# Reshaping an antibody Fv against ribosomal protein eL33

The surface this antibody covered was a basic, mostly β-stranded face and its flanking loops, with small hydrophobic patches set among lysines and arginines. It belongs to eL33, a protein of the large ribosomal subunit of Tetrahymena thermophila.

Target sequence: MAKTSTSPVAPTRLWVKAAFTGFRRSKHTQNSNQALLKLQNVNTKEDVAFYQGKRVVYIYKGQKKNGSNYRTIWGRIGKAHGNNGVAVARFAHNLPPQAIGSVLRVMLYPNRA

Starting Fv: VH: QVQLVQSGAEVKKPGASVKVSCKASGYTFTSYAIHWVRQAPGQGLEWMGYIYISRGDTKYNEKFKGKATMTSDTSASTAYMELSSLRSDDTAVYYCAREDYKIEGLDYWGQGTTVTVSS VL: DIVMTQSPSTLSASVGDRVTITCKASQSVLKTLAWYQQKPGKAPKLLISDASNLESGVPSRFSGSGSGTEFTLTISSLQPDDFATYFCQQYWDEPYTFGQGTKLEIK

Predicted complex (target, then binder):
Amino acid sequence: MAKTSTSPVAPTRLWVKAAFTGFRRSKHTQNSNQALLKLQNVNTKEDVAFYQGKRVVYIYKGQKKNGSNYRTIWGRIGKAHGNNGVAVARFAHNLPPQAIGSVLRVMLYPNRA
Amino acid sequence: QVQLVQSGAEVKKPGASVKVSCKASGYTFTSYAIHWVRQAPGQGLEWMGYIYISRGDTKYNEKFKGKATMTSDTSASTAYMELSSLRSDDTAVYYCAREDYKIEGLDYWGQGTTVTVSS
Amino acid sequence: DIVMTQSPSTLSASVGDRVTITCKASQSVLKTLAWYQQKPGKAPKLLISDASNLESGVPSRFSGSGSGTEFTLTISSLQPDDFATYFCQQYWDEPYTFGQGTKLEIK
Repeated sequence: MAKTSTSPVAPTRLWVKAAFTGFRRSKHTQNSNQALLKLQNVNTKEDVAFYQGKRVVYIYKGQKKNGSNYRTIWGRIGKAHGNNGVAVARFAHNLPPQAIGSVLRVMLYPNRA
Repeated sequence: QVQLVQSGAEVKKPGASVKVSCKASGYTFTSYAIHWVRQAPGQGLEWMGYIYISRGDTKYNEKFKGKATMTSDTSASTAYMELSSLRSDDTAVYYCAREDYKIEGLDYWGQGTTVTVSS
Repeated sequence: DIVMTQSPSTLSASVGDRVTITCKASQSVLKTLAWYQQKPGKAPKLLISDASNLESGVPSRFSGSGSGTEFTLTISSLQPDDFATYFCQQYWDEPYTFGQGTKLEIK
């Protein structure tokens, strides 16, 4: 018998905020697909581990004409960057540089297995 | 069209309780949070907290913990806020407002409910 | 708590003027700032979200800018309908807090 979780459930907002602080850089590399995210109220490298593998979304306005034309770029939380609650995240499409300073949403559930 | 309709004005004596209702229509009630905001006469706006309707999870401004209780009835598409042990400085207009699911701005507001506490 | 301080508290201006209202946060709220308009006896109305995103149906003479700790609301050419009280609100960290308000009066 196939496992079914077919009950439609109204969306539950279960996420935490993260600040997009910049792109990860090496001395010769622009790693635009690797974003540095400061997780709100996460202050240690150990606390970042809980968030590894969680989905993260950048929500932005695509076209002003409708006001409801919000668009998304999805990514995932990777490993800690340093010891102060910053994580590296990779996104399906590179975040635009003007998104630096924006708030992203880190989804707490479900983590894709 | 999205609409939030609140219950009517209340006059209460100190020590009493009041329960303000906020009936939602024109959208999927369980997909949004409802915030409560108060405005004392001649004053600015003060955030009291919110309830995430789908799970019933609440967050309160610490100032209002023990004073305010936020609940909902999903079958009636209605949010409630109960104020207990009323004092004269609880006199205010109380608003419910819907949080936009993407940006957290309060995009639709009820008309407000005036609660007057006097002896 | 993040304190939001608006200036000025009261602003007198004439129709056609360009006006600017400022909002200062006690710590960075990034871009998580909204502006509301409130007329006497009415509920607040959302004008701008995320510091600069104009809400649907809001006239284009309204604009917002800023990030971090300093934000502005600008009305490029004041109309009679714009005389009201304006509030900023941060929603970076709880409790979410409003500025004390700026009353925009006809001169």

All structures and outcomes here were computed, with a prediction rather than an assay deciding each verdict. Numbering is sequential along each chain and follows no antibody scheme. Binder residues carry VH or VL, and unprefixed residues are the target's.

In the starting model, CDR-H3 reached Arg13, Lys17, Tyr70 and Arg105, while CDR-L1 and CDR-L3 lay over Lys17, Ala19, Gln40 and Val103. A script made each design from the best so far, the incumbent.

## Design 1

VL p.Leu54Glu replaced a CDR-L2 leucine that only grazed Lys61. The variant was predicted to bind about as tightly as the incumbent and was set aside. The glutamate found no lasting partner, suggesting that an acid gained little merely by lying near a basic surface.

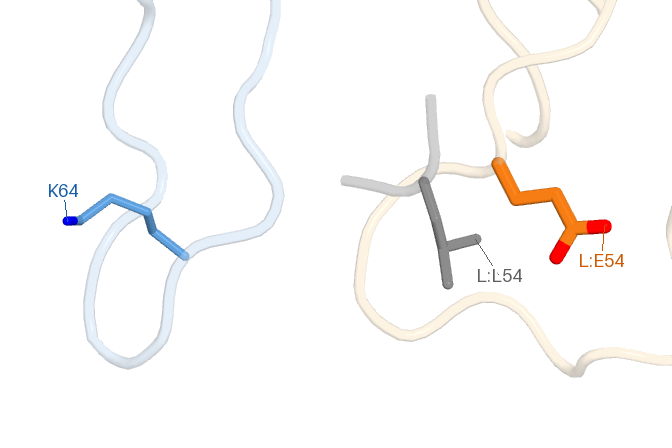
VL p.Leu54Glu is shown with Lys64, the old side chain in gray, the new in orange and the target residue in blue. Here and below, any dashes link polar atoms that lie close in one sampled model; the text goes by what most predictions agree on, which may be fewer bonds.

## Design 2

VL p.Trp92Tyr + VL p.Tyr96Phe altered CDR-L3. The tryptophan lay against Lys17, Gln40 and Val103, its backbone hydrogen-bonded to Lys17 and Gln40, and VL Tyr96 also hydrogen-bonded to Lys17. The pair was predicted to be detrimental to binding and was dropped. The binder could not be placed reliably, leaving no contacts to read. Losing the VL Tyr96 hydroxyl may have mattered, but that change was not isolated.

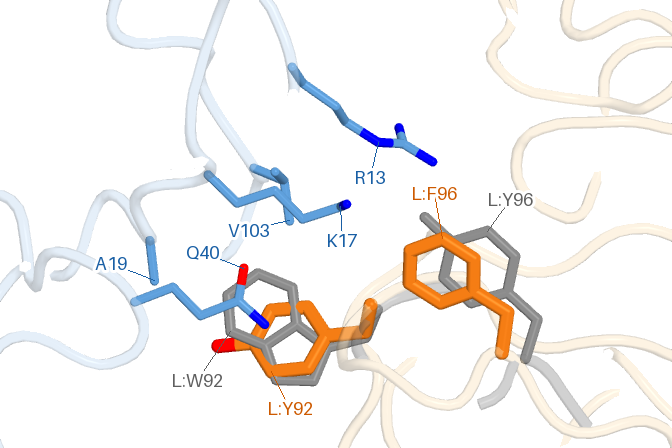
VL p.Trp92Tyr + VL p.Tyr96Phe is shown with Arg13, Lys17, Ala19, Gln40 and Val103.

## Design 3

VH p.Lys102Phe + VL p.Thr32Asp changed a CDR-H3 lysine that rested on Tyr70, its backbone bonded to Arg105, and a CDR-L1 threonine against Val103. With these substitutions, predicted affinity rose, and the design became the incumbent.

VH Phe102 kept the lysine's contacts and reached Ile59, while VL Asp32 stayed on Val103 and formed a salt bridge with Lys17. Elsewhere, VL Trp92 lost its backbone bond to Lys17. A ring plausibly suited the Ile59–Tyr70 patch, and both changes made the binder less positive against a basic face, so either could have been responsible.

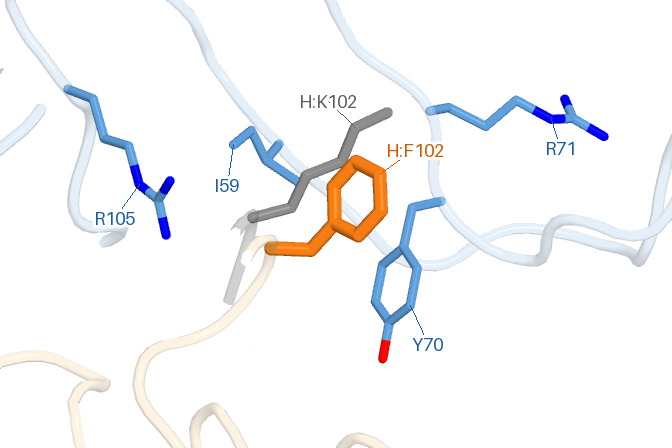
VH p.Lys102Phe is shown with Ile59, Tyr70, Arg71 and Arg105.

## Design 4

VH p.Phe102Leu + VL p.Trp92Tyr exchanged the ring on Ile59 and Tyr70 and the indole on Lys17, Gln40 and Val103. Together they were probably a setback for predicted binding and were not kept. VH Leu102 held Tyr70 but lost Ile59, whereas VL Tyr92 preserved the tryptophan's packing partners. Poorer coverage of the hydrophobic patch was a plausible cause, though unproven in a pair.

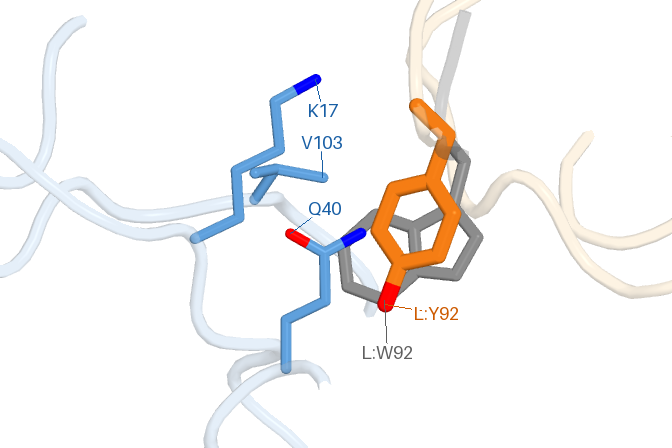
VL p.Trp92Tyr is shown with Lys17, Gln40 and Val103.

## Design 5

VH p.Asp57Tyr + VL p.Leu30Gln replaced a CDR-H2 aspartate against Thr12 and a CDR-L1 leucine over Ala19 and Val103. The modelled complex was about as tight as that of the incumbent, which stayed. Both new side chains kept the same neighbors. Arg13 lost its salt bridges to VH Glu99 and VH Glu104 but paired with VL Glu94, so it seemed able to change partners cheaply.

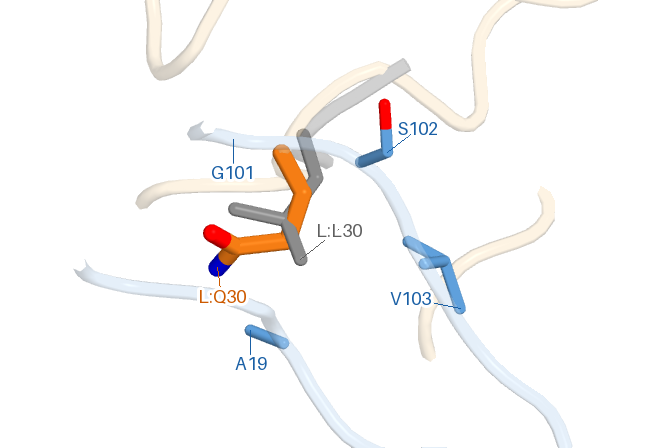
VL p.Leu30Gln is shown with Ala19, Gly101, Ser102 and Val103.

## Design 6

VH p.Arg55Tyr + VL p.Trp92Phe replaced a CDR-H2 arginine hydrogen-bonded to the Pro11 backbone, along with the tryptophan on Lys17, Gln40 and Val103. The combination was predicted to be severely detrimental to binding and was discarded. No dependable arrangement of the complex emerged, so contacts could not show whether one substitution or their combination did the damage.

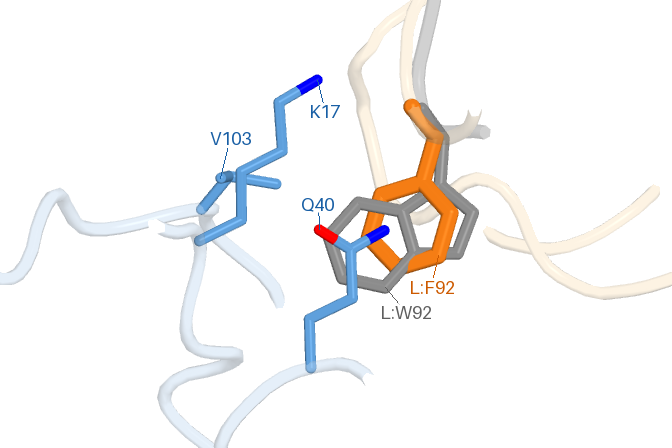
VL p.Trp92Phe is shown with Lys17, Gln40 and Val103.

## Design 7

VH p.Thr58Leu + VL p.Glu55Tyr changed a CDR-H2 threonine that brushed Thr12 and a CDR-L2 glutamate with no persistent target contact. Computed affinity stayed about where it was, and the incumbent remained. Neither new residue engaged the target, which probably explained the indifference. Nearby, VH Ser54 and VH Arg55 gained hydrogen bonds to Thr12, while CDR-H3 again gave up its salt bridges to Arg13.

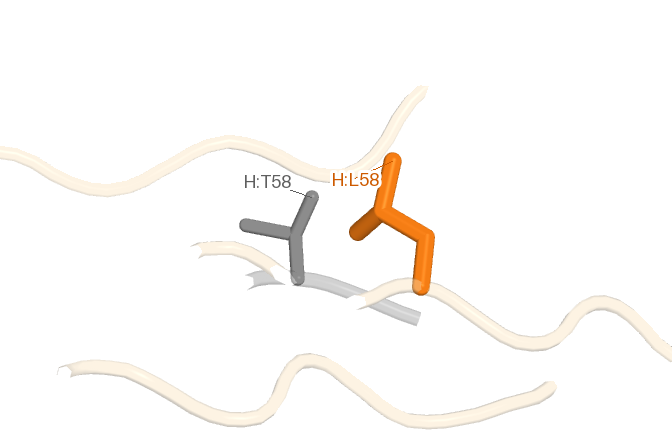
VH p.Thr58Leu is shown, with no target residue near enough to draw.

## Design 8

VL p.Trp92Ser put a small polar residue in place of the indole covering Lys17, Gln40 and Val103. This lone substitution was a major setback for predicted binding and was rejected. The model no longer settled on a trustworthy binding mode. Serine presumably could not supply the broad surface that a ring offered to the valine and the aliphatic stems of its neighbors.

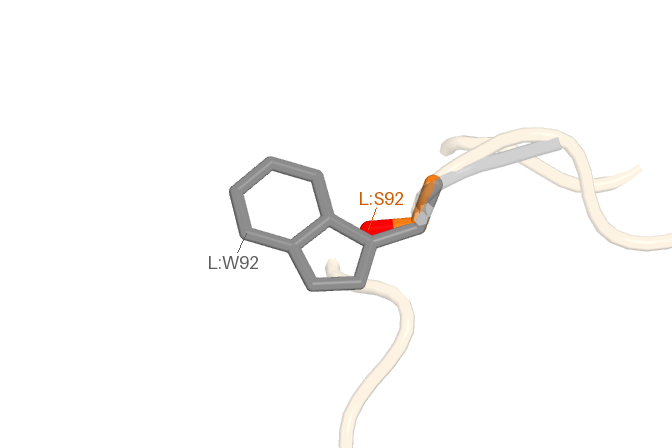
VL p.Trp92Ser is shown with the old binder superposed on the new pose.

## Design 9

VH p.Tyr52Val replaced a CDR-H2 tyrosine that leaned on Arg13 and hydrogen-bonded to it. The variant was predicted to bind about as tightly as the incumbent and was not adopted. The valine touched Thr12 instead, and VH Tyr50 picked up a hydrogen bond to Arg13, which may have compensated.

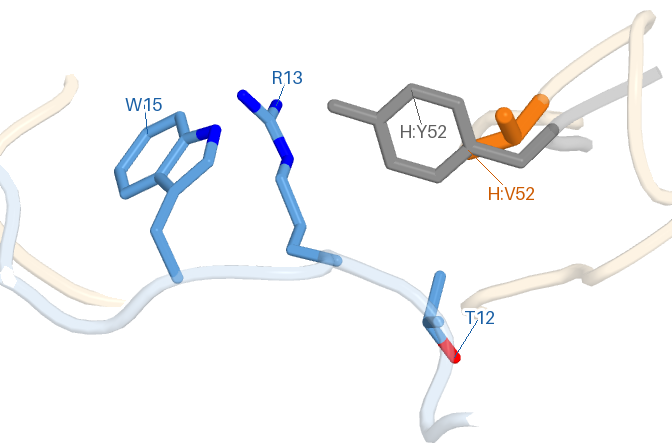
VH p.Tyr52Val is shown with Thr12, Arg13 and Trp15.

## Design 10

VH p.Tyr52Gly + VH p.Asp57Val changed that same tyrosine on Arg13 together with the aspartate on Thr12. The pair was predicted to harm binding and was left behind. VH Val57 still met Thr12, but VH Gly52 made no stable contact, and VH Phe102 came off Tyr70. Glycine may have left a gap or loosened the loop where valine had not, although the loss of the acid could also have contributed.

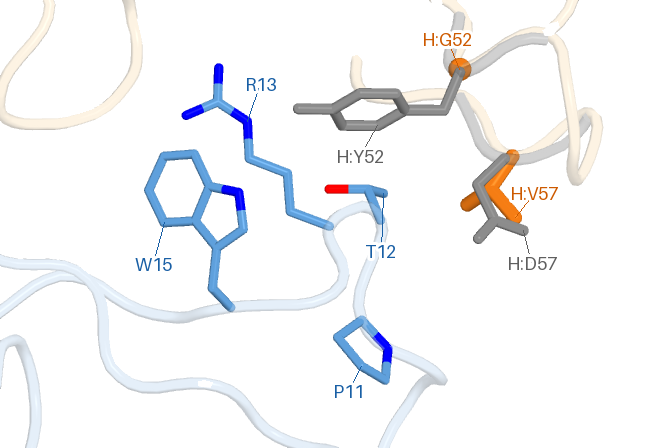
VH p.Tyr52Gly + VH p.Asp57Val is shown with Pro11, Thr12, Arg13 and Trp15.

## Design 11

VL p.Trp92Tyr, now alone, replaced the indole against Lys17, Gln40 and Val103. Predicted affinity was essentially unchanged, so the incumbent stood. The tyrosine no longer packed against Lys17, but it kept Gln40, Val103 and the backbone bond to Gln40. A smaller aromatic apparently sufficed, which cast suspicion on its companion substitutions in designs 2 and 4.

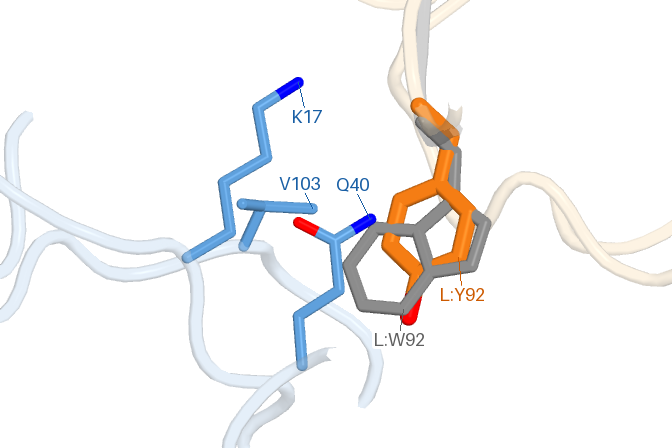
VL p.Trp92Tyr is shown beside Lys17, Gln40 and Val103.

## Design 12

VH p.Phe102Tyr + VL p.Trp92Tyr altered both the ring on Ile59 and Tyr70 and the one on Lys17, Gln40 and Val103. This was a neutral change for predicted binding and was not carried forward. VH Tyr102 reproduced the phenylalanine's contacts, and VL Tyr92 made backbone bonds to Lys17 and Gln40. The hydrophobic patch seemed to accept a hydroxyl without rewarding it.

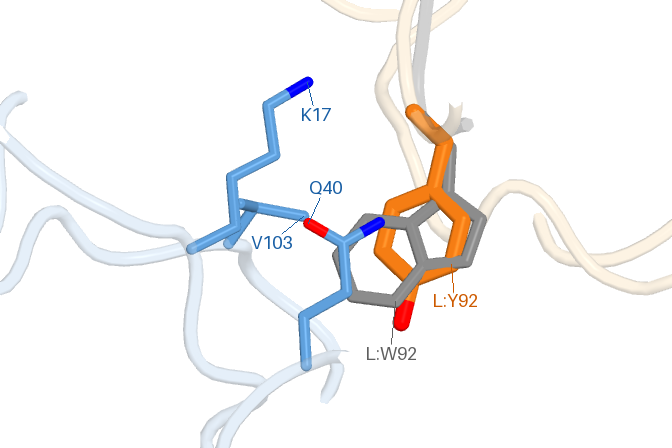
VL p.Trp92Tyr is shown with Lys17, Gln40 and Val103.

## Design 13

VH p.Phe102Tyr + VL p.Leu30Tyr changed the phenylalanine on Ile59 and Tyr70 and the leucine on Ala19 and Val103. The complex was predicted to be tighter than the incumbent's, and this design took over.

VH Tyr102 kept its packing but lost the backbone bond to Arg105. VL Tyr30 sat on Ala19, and the adjacent VL Lys31 gained hydrogen bonds to the backbone of Ile100 and Gly101. Given design 12, the likelier explanation was that VL Tyr30 reseated CDR-L1, although it was never tested alone.

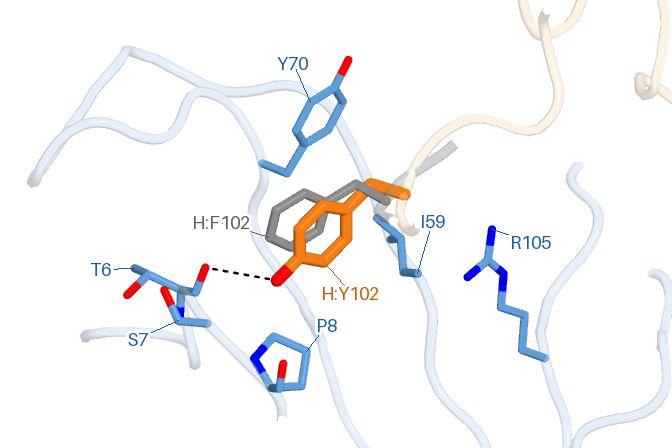
VH p.Phe102Tyr is shown with Pro8, Ile59, Tyr70 and Arg105 among its neighbors.

## Design 14

VH p.Ser54Gly + VL p.Trp92Phe replaced a CDR-H2 serine without a regular partner and the tryptophan, which now touched Ala19 as well as Lys17, Gln40 and Val103. The pair was predicted to be neutral for binding and was passed over. VH Gly54 stayed clear of the target, while VL Phe92 covered Gln40 and Val103 and made backbone bonds to Lys17 and Gln40. Phenylalanine thus looked tolerable, pointing to VH p.Arg55Tyr in design 6, though the background had changed.

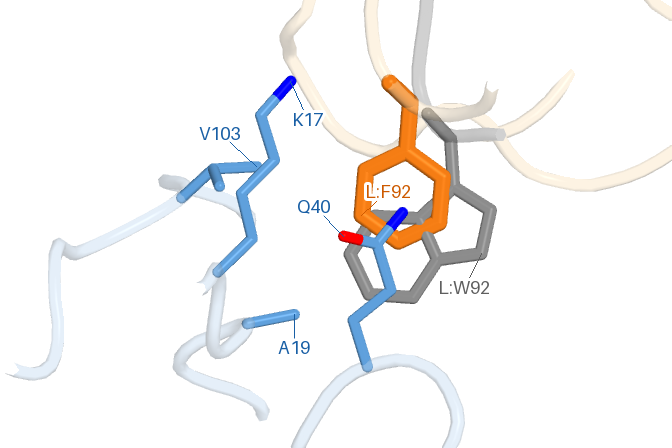
VL p.Trp92Phe is shown with Lys17, Ala19, Gln40 and Val103.

## Design 15

VL p.Trp92Tyr replaced the same tryptophan on Lys17, Ala19, Gln40 and Val103. Introduced into this incumbent, it was an improvement for predicted binding and was retained.

VL Tyr92 gave up Ala19, kept the other packing and added a backbone bond to Lys17, while VL Tyr30 extended onto Val103. That bond had also appeared in neutral designs, so it was hardly a sufficient explanation. The two tyrosines may instead have fitted together over Val103 in a way unavailable with VL Leu30 in designs 11 and 12.

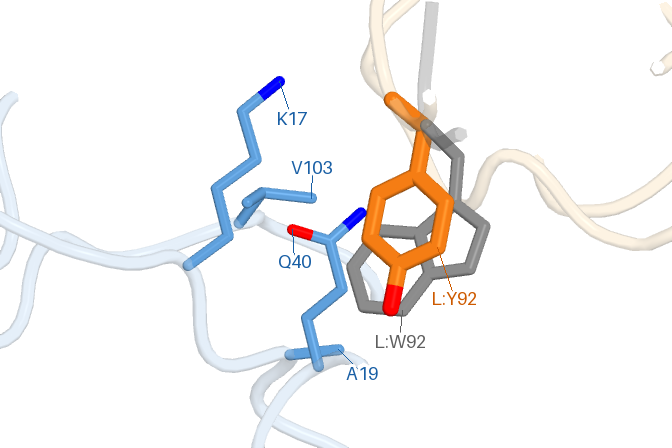
VL p.Trp92Tyr is shown with Lys17, Ala19, Gln40 and Val103.

## Design 16

VL p.Tyr30Leu + VL p.Asp32Ala replaced the ring over Ala19 and Val103 and the aspartate that paired with Lys17 and lay against Val103. Predicted affinity fell, and the incumbent held. VL Leu30 kept both neighbors, but VL Ala32 had no salt bridge and scarcely reached Val103. VL Lys31 also lost its bonds to Ile100 and Gly101. Lost charge pairing and a shifted CDR-L1 were both plausible causes.

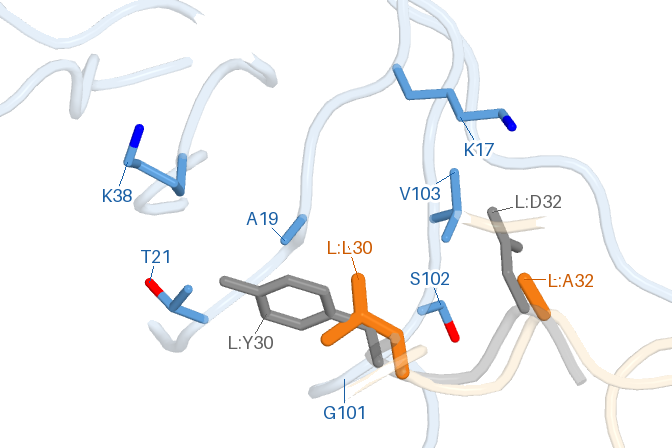
VL p.Tyr30Leu + VL p.Asp32Ala is shown with target residues including Lys17, Ala19, Gly101 and Val103.

## The final design and what the predictions favored

Design 15 was the best overall, with predicted binding far better than that of the starting Fv. It carried VH p.Lys102Tyr + VL p.Leu30Tyr + VL p.Thr32Asp + VL p.Trp92Tyr.

Final Fv: VH: QVQLVQSGAEVKKPGASVKVSCKASGYTFTSYAIHWVRQAPGQGLEWMGYIYISRGDTKYNEKFKGKATMTSDTSASTAYMELSSLRSDDTAVYYCAREDYYIEGLDYWGQGTTVTVSS VL: DIVMTQSPSTLSASVGDRVTITCKASQSVYKDLAWYQQKPGKAPKLLISDASNLESGVPSRFSGSGSGTEFTLTISSLQPDDFATYFCQQYYDEPYTFGQGTKLEIK

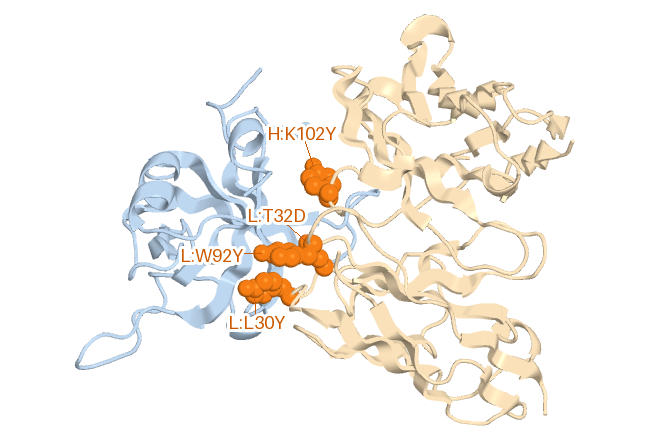
The final complex is shown with the target in pale blue, the binder in pale orange and the side chains that differ from the start as orange spheres.

The predictions most clearly favored an aromatic at VL 92, against Lys17, Gln40 and Val103. Tryptophan, phenylalanine and tyrosine could each serve, with tyrosine ahead only in the background containing VL Tyr30. They also favored an acid at VL 32 facing Lys17, a tyrosine at VL 30 over Ala19, and an aromatic at VH 102 spanning Ile59 and Tyr70, although these preferences all rested on paired substitutions. In the final model, VL Lys31 held the target backbone around Gly101, and VH Glu104 joined VL Asp32 at Lys17.

Changes in CDR-L2 and CDR-H2 brought no predicted gain, and individual salt bridges to Arg13 appeared dispensable. The models argued most directly against a small polar residue at VL 92. Less certainly, they argued against stripping the acid from VL 32, the hydroxyl from VL Tyr96 or the ring from VH 102, and against tyrosine at VH 55 or glycine at VH 52.